# A minibinder on the surface of tRNA dimethylallyltransferase

The surface this binder covers on tRNA dimethylallyltransferase, a tRNA-modifying enzyme, is rich in arginine and lysine, with aromatic side chains and small polar groups among them. Three binder helices and an acidic loop lie across it.

Target: MQKVLAIVGPTAIGKTDLAISLAQKLNGEIISGDSMQVYQEVEVGTAKATKEEQAKVKHYLVDNRSVFDEYSVKDFVDEAKKAISEVAKKGKLPILVGGTGFYVNALLNEMQLGERNDEERGTSQKWEDYLKENGAEKLWQILNEKDPTAAAKIPVPNSRRTMRALTVIDRTGKKFSEQQKKIKPRYDYLIIGLNSDRQEIYRRINLRVDKMMGKGMLEEAKFIYDNRDKEHQILQAIAYKEFFPYFDGEKSLEDCVTQLKTASRRYAKRQLTYFRNQLPIQWFDPLNDLECEQKIINKVREWENG

Starting binder: DPDDRLDRLRELIENGEDDDVILQEFFPFWFSLLYDYDDDDDDDDDEFLDYVDEFEELFSRFYRR

All structures and binding effects here come from computation rather than experiment. Each mutant is built on the current lead, initially the starting binder. Mutations are always in the binder, and the residues they contact are the target's.

## Helix 2 and its neighbors

The first mutant changes phenylalanine 27 to leucine, phenylalanine 48 to leucine and glutamate 57 to aspartate. Phe27 rests against the target's Met36, Tyr103, Gln233 and Gln236, Phe48 against Arg270 and Thr273, and Glu57 near the like-charged Glu120. When these mutations enter the lead, predicted binding weakens sharply.

Leu27 trades Met36 and Gln236 for the target's Ser35, Leu48 keeps its partners, and Asp57 gains salt bridges to Arg164 and Arg171. Thinner packing may contribute, as may the binder's Glu56 losing contacts, but no single cause stands out.

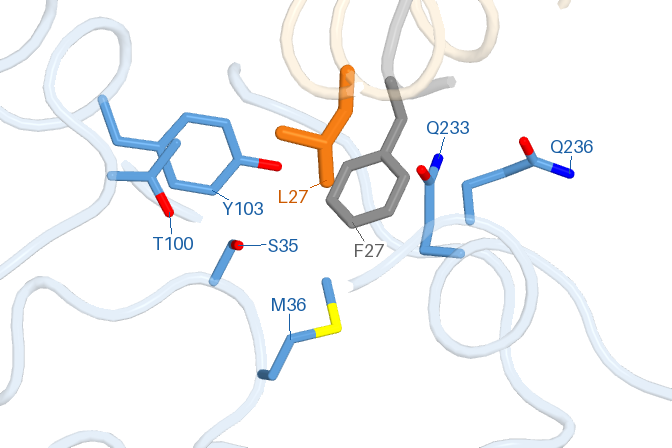
Phenylalanine 27 to leucine near the target's Met36, Tyr103 and Gln236, with the old side chain gray, the new one orange and target residues blue. Throughout, dashed lines are the polar contacts of just the one model drawn; some don't hold up in repeat predictions, and the text doesn't count them.

Next come tyrosine 37 to phenylalanine, aspartate 45 to glutamate and phenylalanine 59 to leucine. Tyr37's backbone hydrogen-bonds to Arg266, Asp45 bonds to Thr273, and Phe59 touches Val73, Phe102 and Met111. The prediction is roughly affinity-neutral, so the lead stays.

Phe37 leans on Arg270, Glu45 pairs with Arg276, and Leu59 retains only Met111. These conservative swaps seem to balance out.

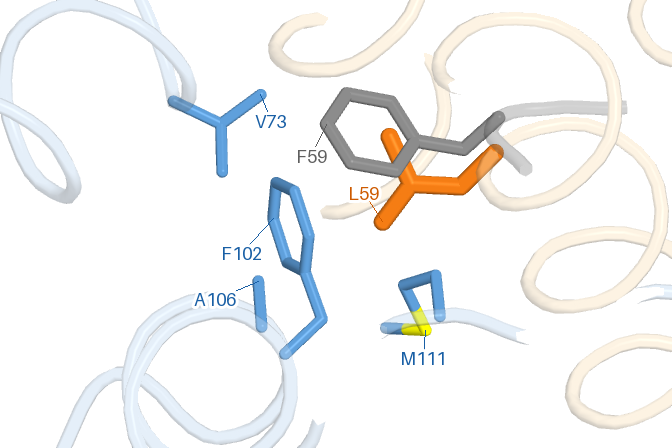
Phenylalanine 59 to leucine, with the target's Val73, Phe102 and Met111.

Another mutant pairs tyrosine 35 to tryptophan with phenylalanine 59 to leucine. Tyr35 lies against Ala237, Ile238, Lys241 and Tyr267, while Phe59 covers its hydrophobic patch. With both in place, the binder is predicted to fall far behind the lead.

Trp35 leaves Ala237 and Tyr267 for Glu242 and Ala263, and Leu59 loses Val73. Since Leu59 was tolerated before, suspicion falls on the bulky, rigid tryptophan.

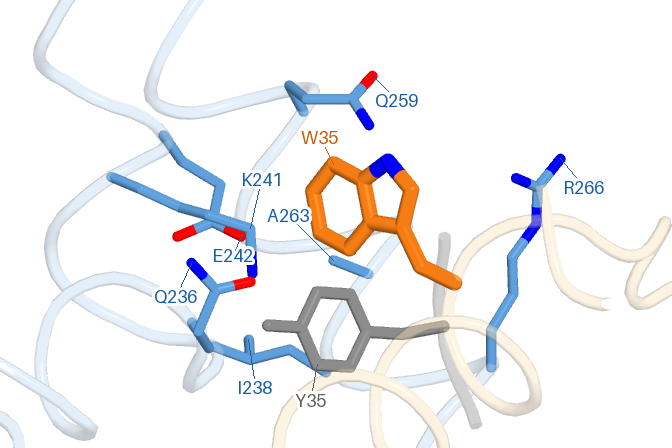
Tyrosine 35 to tryptophan, with the target's Ile238, Lys241, Glu242 and Ala263.

## The arginine-rich flanks

Now aspartate 3 goes to tyrosine and leucine 34 to methionine. Asp3 forms a salt bridge with Arg160, and Leu34 nestles among Tyr267, Arg270 and Gln271. The binder bearing both is expected to stick better, and it becomes the current lead.

Tyr3 lies against Arg160 and Arg161, while Met34 keeps leucine's partners. An aromatic ring can stack on arginine, and flexible methionine may fit its niche more comfortably. Either could account for the gain.

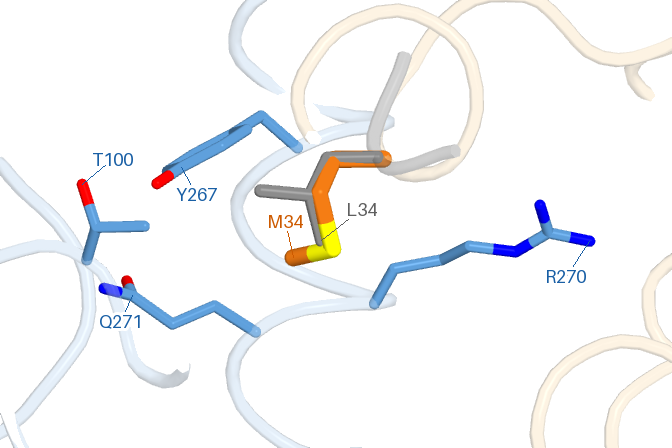
Leucine 34 to methionine, with the target's Tyr267, Arg270 and Gln271.

The following mutant takes phenylalanine 31 to leucine, leucine 33 to glutamate and aspartate 53 to asparagine. In this lead, Phe31 contacts Ala237, Ile238 and Tyr267, Leu33's backbone bonds to Arg270, and Asp53 pairs with Lys181. For this trio, computed binding is lower.

The binder shifts, leaving Leu31 just grazing Arg270. Glu33 finds Lys241 but also the like-charged Glu242, and Asn53 exchanges its salt bridge for a hydrogen bond to Gln278. Losing the ring's packing plausibly helps unseat the helix.

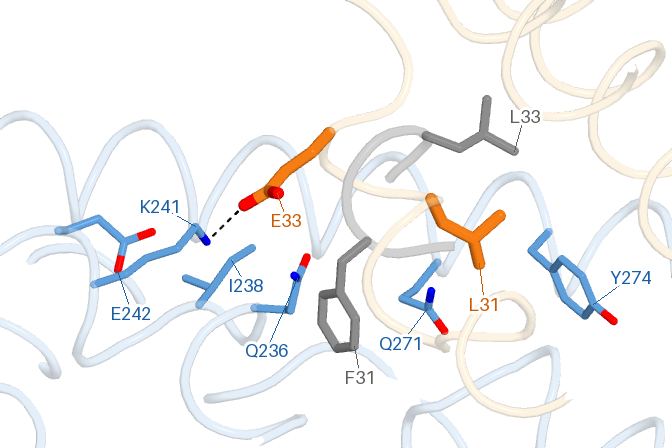
Phenylalanine 31 to leucine and leucine 33 to glutamate near the target's Ile238, Lys241 and Glu242, with the old binder overlaid on the new pose.

## The loop and helix 3

Tyrosine 37 to proline comes with arginine 61 to glutamine. Tyr37 lies along Arg266 and Arg270, hydrogen-bonding to the former, and Arg61 touches Leu113. Introducing the pair weakens modelled binding.

Gln61 still reaches Leu113, but Pro37 has no lasting contact. Proline restricts the backbone and lacks an amide hydrogen, which may disturb the loop's approach to the arginines.

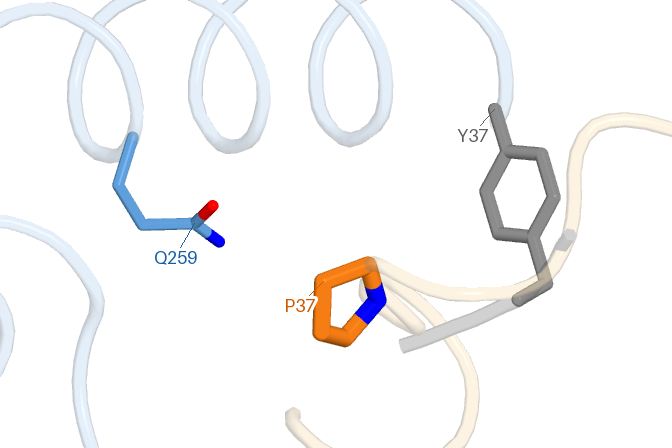
Tyrosine 37 to proline, with the target's Gln259 and the old binder overlaid on the new pose.

Next are aspartate 7 to asparagine, aspartate 42 to proline and leucine 49 to serine. Asp7 pairs with Arg160, Asp42 brushes Lys269, and Leu49 sits on Thr273 and Asn277. The combination is predicted to reduce affinity.

Asn7 hydrogen-bonds to Arg164, Pro42 makes no consistent contact, and Ser49 bonds to Asn277. These hydrogen bonds probably cannot repay the lost salt bridge and leucine packing.

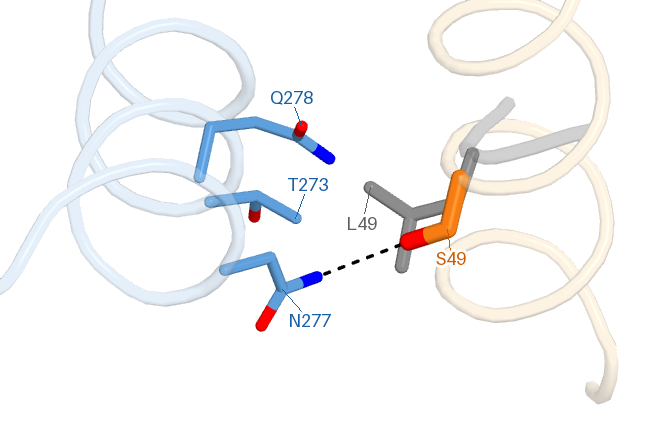
Leucine 49 to serine, with the target's Thr273, Asn277 and Gln278.

Another mutant combines tryptophan 30 to phenylalanine, aspartate 53 to tryptophan and glutamate 56 to arginine. Trp30 spans Thr100, Gly101, Phe102 and Tyr274. Both acids pair with Lys181, and Glu56 also hydrogen-bonds to Asn105, Tyr274 and Gln278. With these changes, the binder underperforms the lead in the prediction.

Phe30 no longer reaches Gly101 or Tyr274, Trp53 rests on Val168 and Gln179, and Arg56 holds only Gln278. Dismantling a polar network and stripping acids from beside a lysine both look costly.

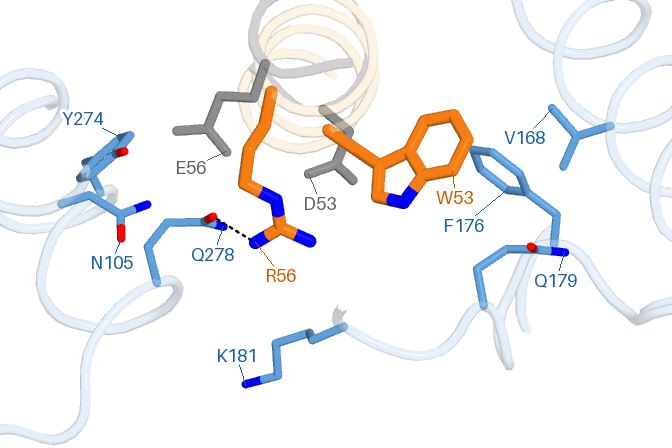
Glutamate 56 to arginine and aspartate 53 to tryptophan, with the target's Asn105, Lys181, Tyr274 and Gln278.

## Around the target's Phe102 and Tyr103

This mutant has phenylalanine 27 to aspartate, aspartate 39 to leucine and arginine 61 to lysine. Phe27 now touches the target's Ser35, Tyr103, Gln233, Gln236 and Ala237. Asp39 pairs with Arg266, and Arg61 meets Leu113. The resulting binder is predicted to hold on better and takes over as lead.

Asp27 sits against Ser72 and hydrogen-bonds to Tyr103 and the backbone of Val73. Leu39 lies on Arg270, while Lys61 makes only glancing contact. The site at 27 may reward hydrogen bonds that neither phenylalanine nor leucine can offer, though the three mutations share the credit.

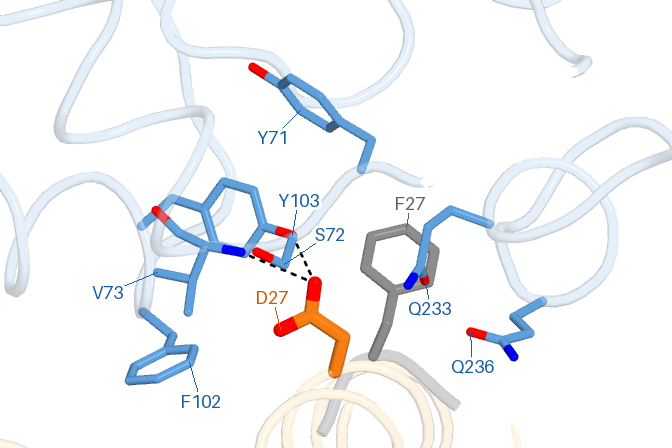
Phenylalanine 27 to aspartate, with the target's Ser72, Val73 and Tyr103.

Then come glutamine 24 to arginine, tryptophan 30 to phenylalanine and phenylalanine 31 to alanine. In the new lead, Gln24 skims Glu70, Trp30 meets Phe102 and Tyr274, and Phe31 covers Gln233 and Gln236. Here, expected binding drops.

Arg24 gains a salt bridge to Glu70 and Phe30 keeps both aromatic partners, but Ala31 scarcely reaches Gln236. The missing bulk is the likely problem.

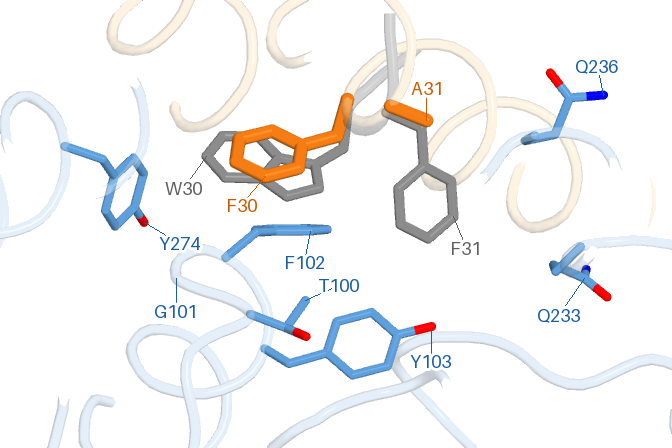
Tryptophan 30 to phenylalanine and phenylalanine 31 to alanine, with the target's Phe102, Gln233, Gln236 and Tyr274.

A related mutant makes only tryptophan 30 to phenylalanine and phenylalanine 31 to alanine, altering the same rings beside Phe102 and Gln236. When these two are introduced, predicted binding is weakened.

Phe30 again keeps its partners while Ala31 all but loses contact. The pair suffices for a loss without Arg24, although their separate shares remain unknown.

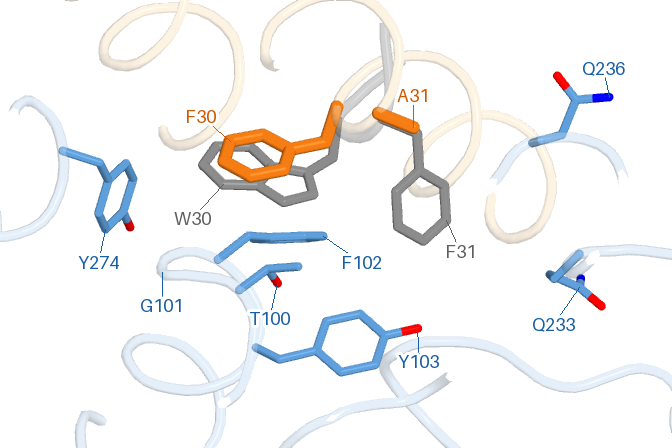
Tryptophan 30 to phenylalanine and phenylalanine 31 to alanine, near the target's Phe102, Tyr103 and Gln236.

Next, phenylalanine 31 goes to tyrosine and phenylalanine 59 to leucine. The former covers Gln233 and Gln236, the latter Val73, Phe102 and Met111. The computed verdict is about neutral, and the lead is unchanged.

Tyr31 keeps both glutamines, adds Ala237 and hydrogen-bonds to the target's Ser35. Leu59 retains only Phe102. This suggests that keeping a ring matters more at 31 than at 59.

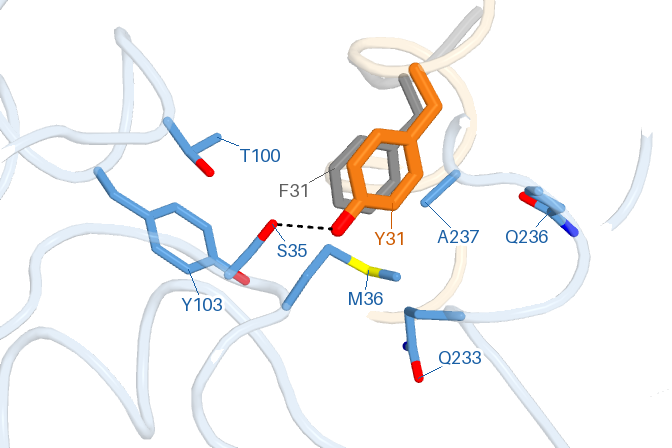
Phenylalanine 31 to tyrosine, with the target's Ser35, Gln233, Gln236 and Ala237.

## Across the basic surface

Aspartate 7 to glutamate is paired with leucine 39 to glutamine. Asp7 bridges Arg160 and Arg164, and Leu39 rests on Arg270. With these in place, the binder is predicted to trail the lead.

Glu7 keeps only Arg160, Gln39 hardly meets Arg270, and the binder's Tyr3 loses Arg161 and Arg164. Charge is conserved at 7, so side-chain length or the lost leucine packing may be responsible.

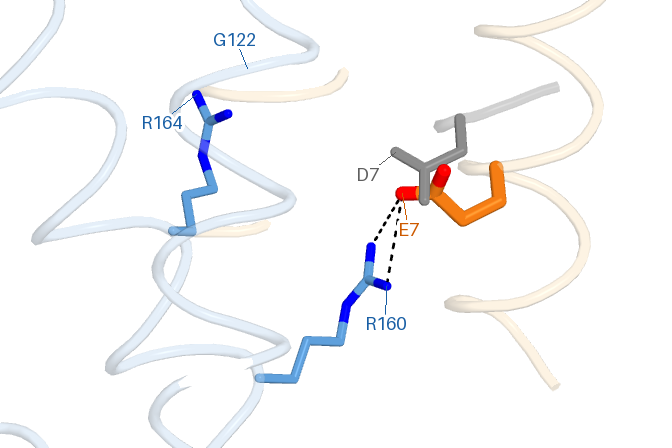
Aspartate 7 to glutamate, with the target's Arg160 and Arg164.

Another pairing is leucine 39 to valine with glutamate 56 to tyrosine. Leu39 touches Arg270, while Glu56 hydrogen-bonds to Asn105, Tyr274 and Gln278. The binder carrying them is expected to stick less well.

Val39 stays on Arg270 and adds a backbone hydrogen bond. Tyr56 lies against Met111 and Lys181 with none of glutamate's hydrogen bonds, making that broken network the likelier cause.

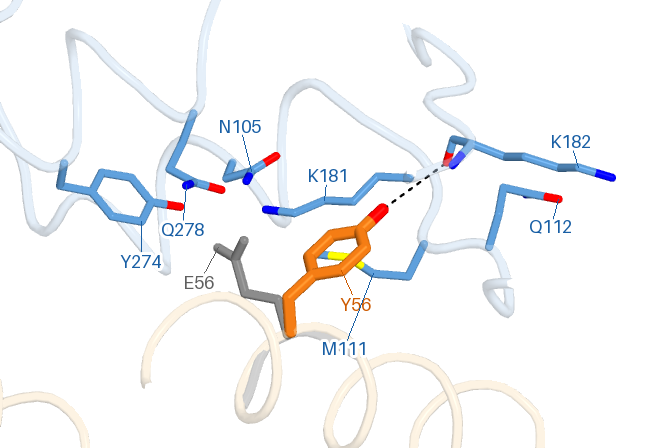
Glutamate 56 to tyrosine, with the target's Asn105, Met111, Lys181, Tyr274 and Gln278.

Now tryptophan 30 becomes histidine and tyrosine 37 becomes glutamate. Trp30 contacts Phe102 and Tyr274, and Tyr37's backbone bonds to Arg270. For this mutant, modelled binding is lower.

The binder moves, and neither new residue keeps a stable contact. Smaller, more polar histidine may be a poor anchor among the aromatics, and glutamate finds no partner despite the nearby arginines.

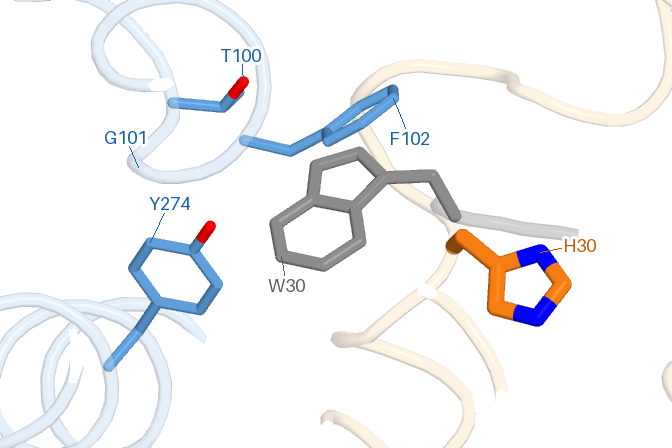
Tryptophan 30 to histidine, with the target's Thr100, Phe102 and Tyr274.

Tyrosine 3 to aspartate comes with tyrosine 35 to arginine. Tyr3 lies along Arg160, Arg161 and Arg164, and Tyr35 against Ala237, Ile238 and Tyr267. Together they leave predicted binding essentially unchanged, so the lead stands.

Asp3 regains its Arg160 salt bridge. Arg35 keeps Ile238, pairs with Glu242 and hydrogen-bonds to the backbones of Gln236 and Ala237. Flexible arginine seems to adapt where tryptophan did not, though the two mutations could be offsetting each other.

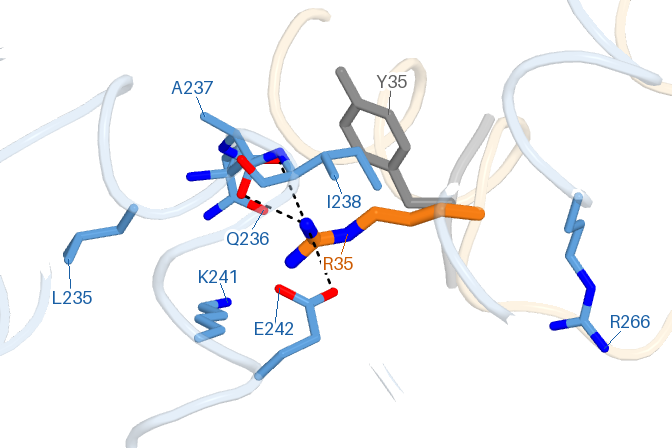
Tyrosine 35 to arginine, with the target's Gln236, Ala237, Ile238 and Glu242.

## The whole interface

The best design carries Tyr3 and Met34 from one mutant and Asp27, Leu39 and Lys61 from another. Its interface is confidently modelled, and it is predicted to bind far better than the starting binder.

Best design: DPYDRLDRLRELIENGEDDDVILQEFDPFWFSLMYDYDLDDDDDDDEFLDYVDEFEELFSKFYRR

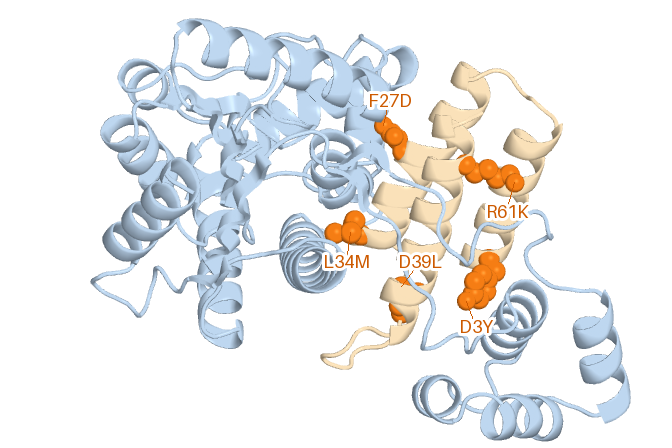
The final complex, with the target pale blue, the binder pale orange and side chains that differ from the start as orange spheres.

Because mutations came in groups, the preferences are inferences. The predictions favor an aromatic center on binder helix 2: tryptophan at 30 against the target's Phe102 and Tyr274, and phenylalanine or tyrosine at 31 over its Gln233 and Gln236. Nearby, they favor a hydrogen-bonding aspartate at binder position 27, methionine at 34, and a ring at 37.

Around that center, the favored binder places Asp7 by the target's Arg160 and Arg164, Asp53 by its Lys181, and Glu56 among its Asn105, Tyr274 and Gln278. Leucines at binder positions 39 and 49 supply packing, while 3 and 59 appear more forgiving, and 35 can take tyrosine or arginine.

The predictions argue against shrinking the rings at binder positions 30 and 31, tryptophan at 35, proline in the loop, and replacing Glu56. Even on this basic surface, an added acid appears useful only where it has a well-placed partner.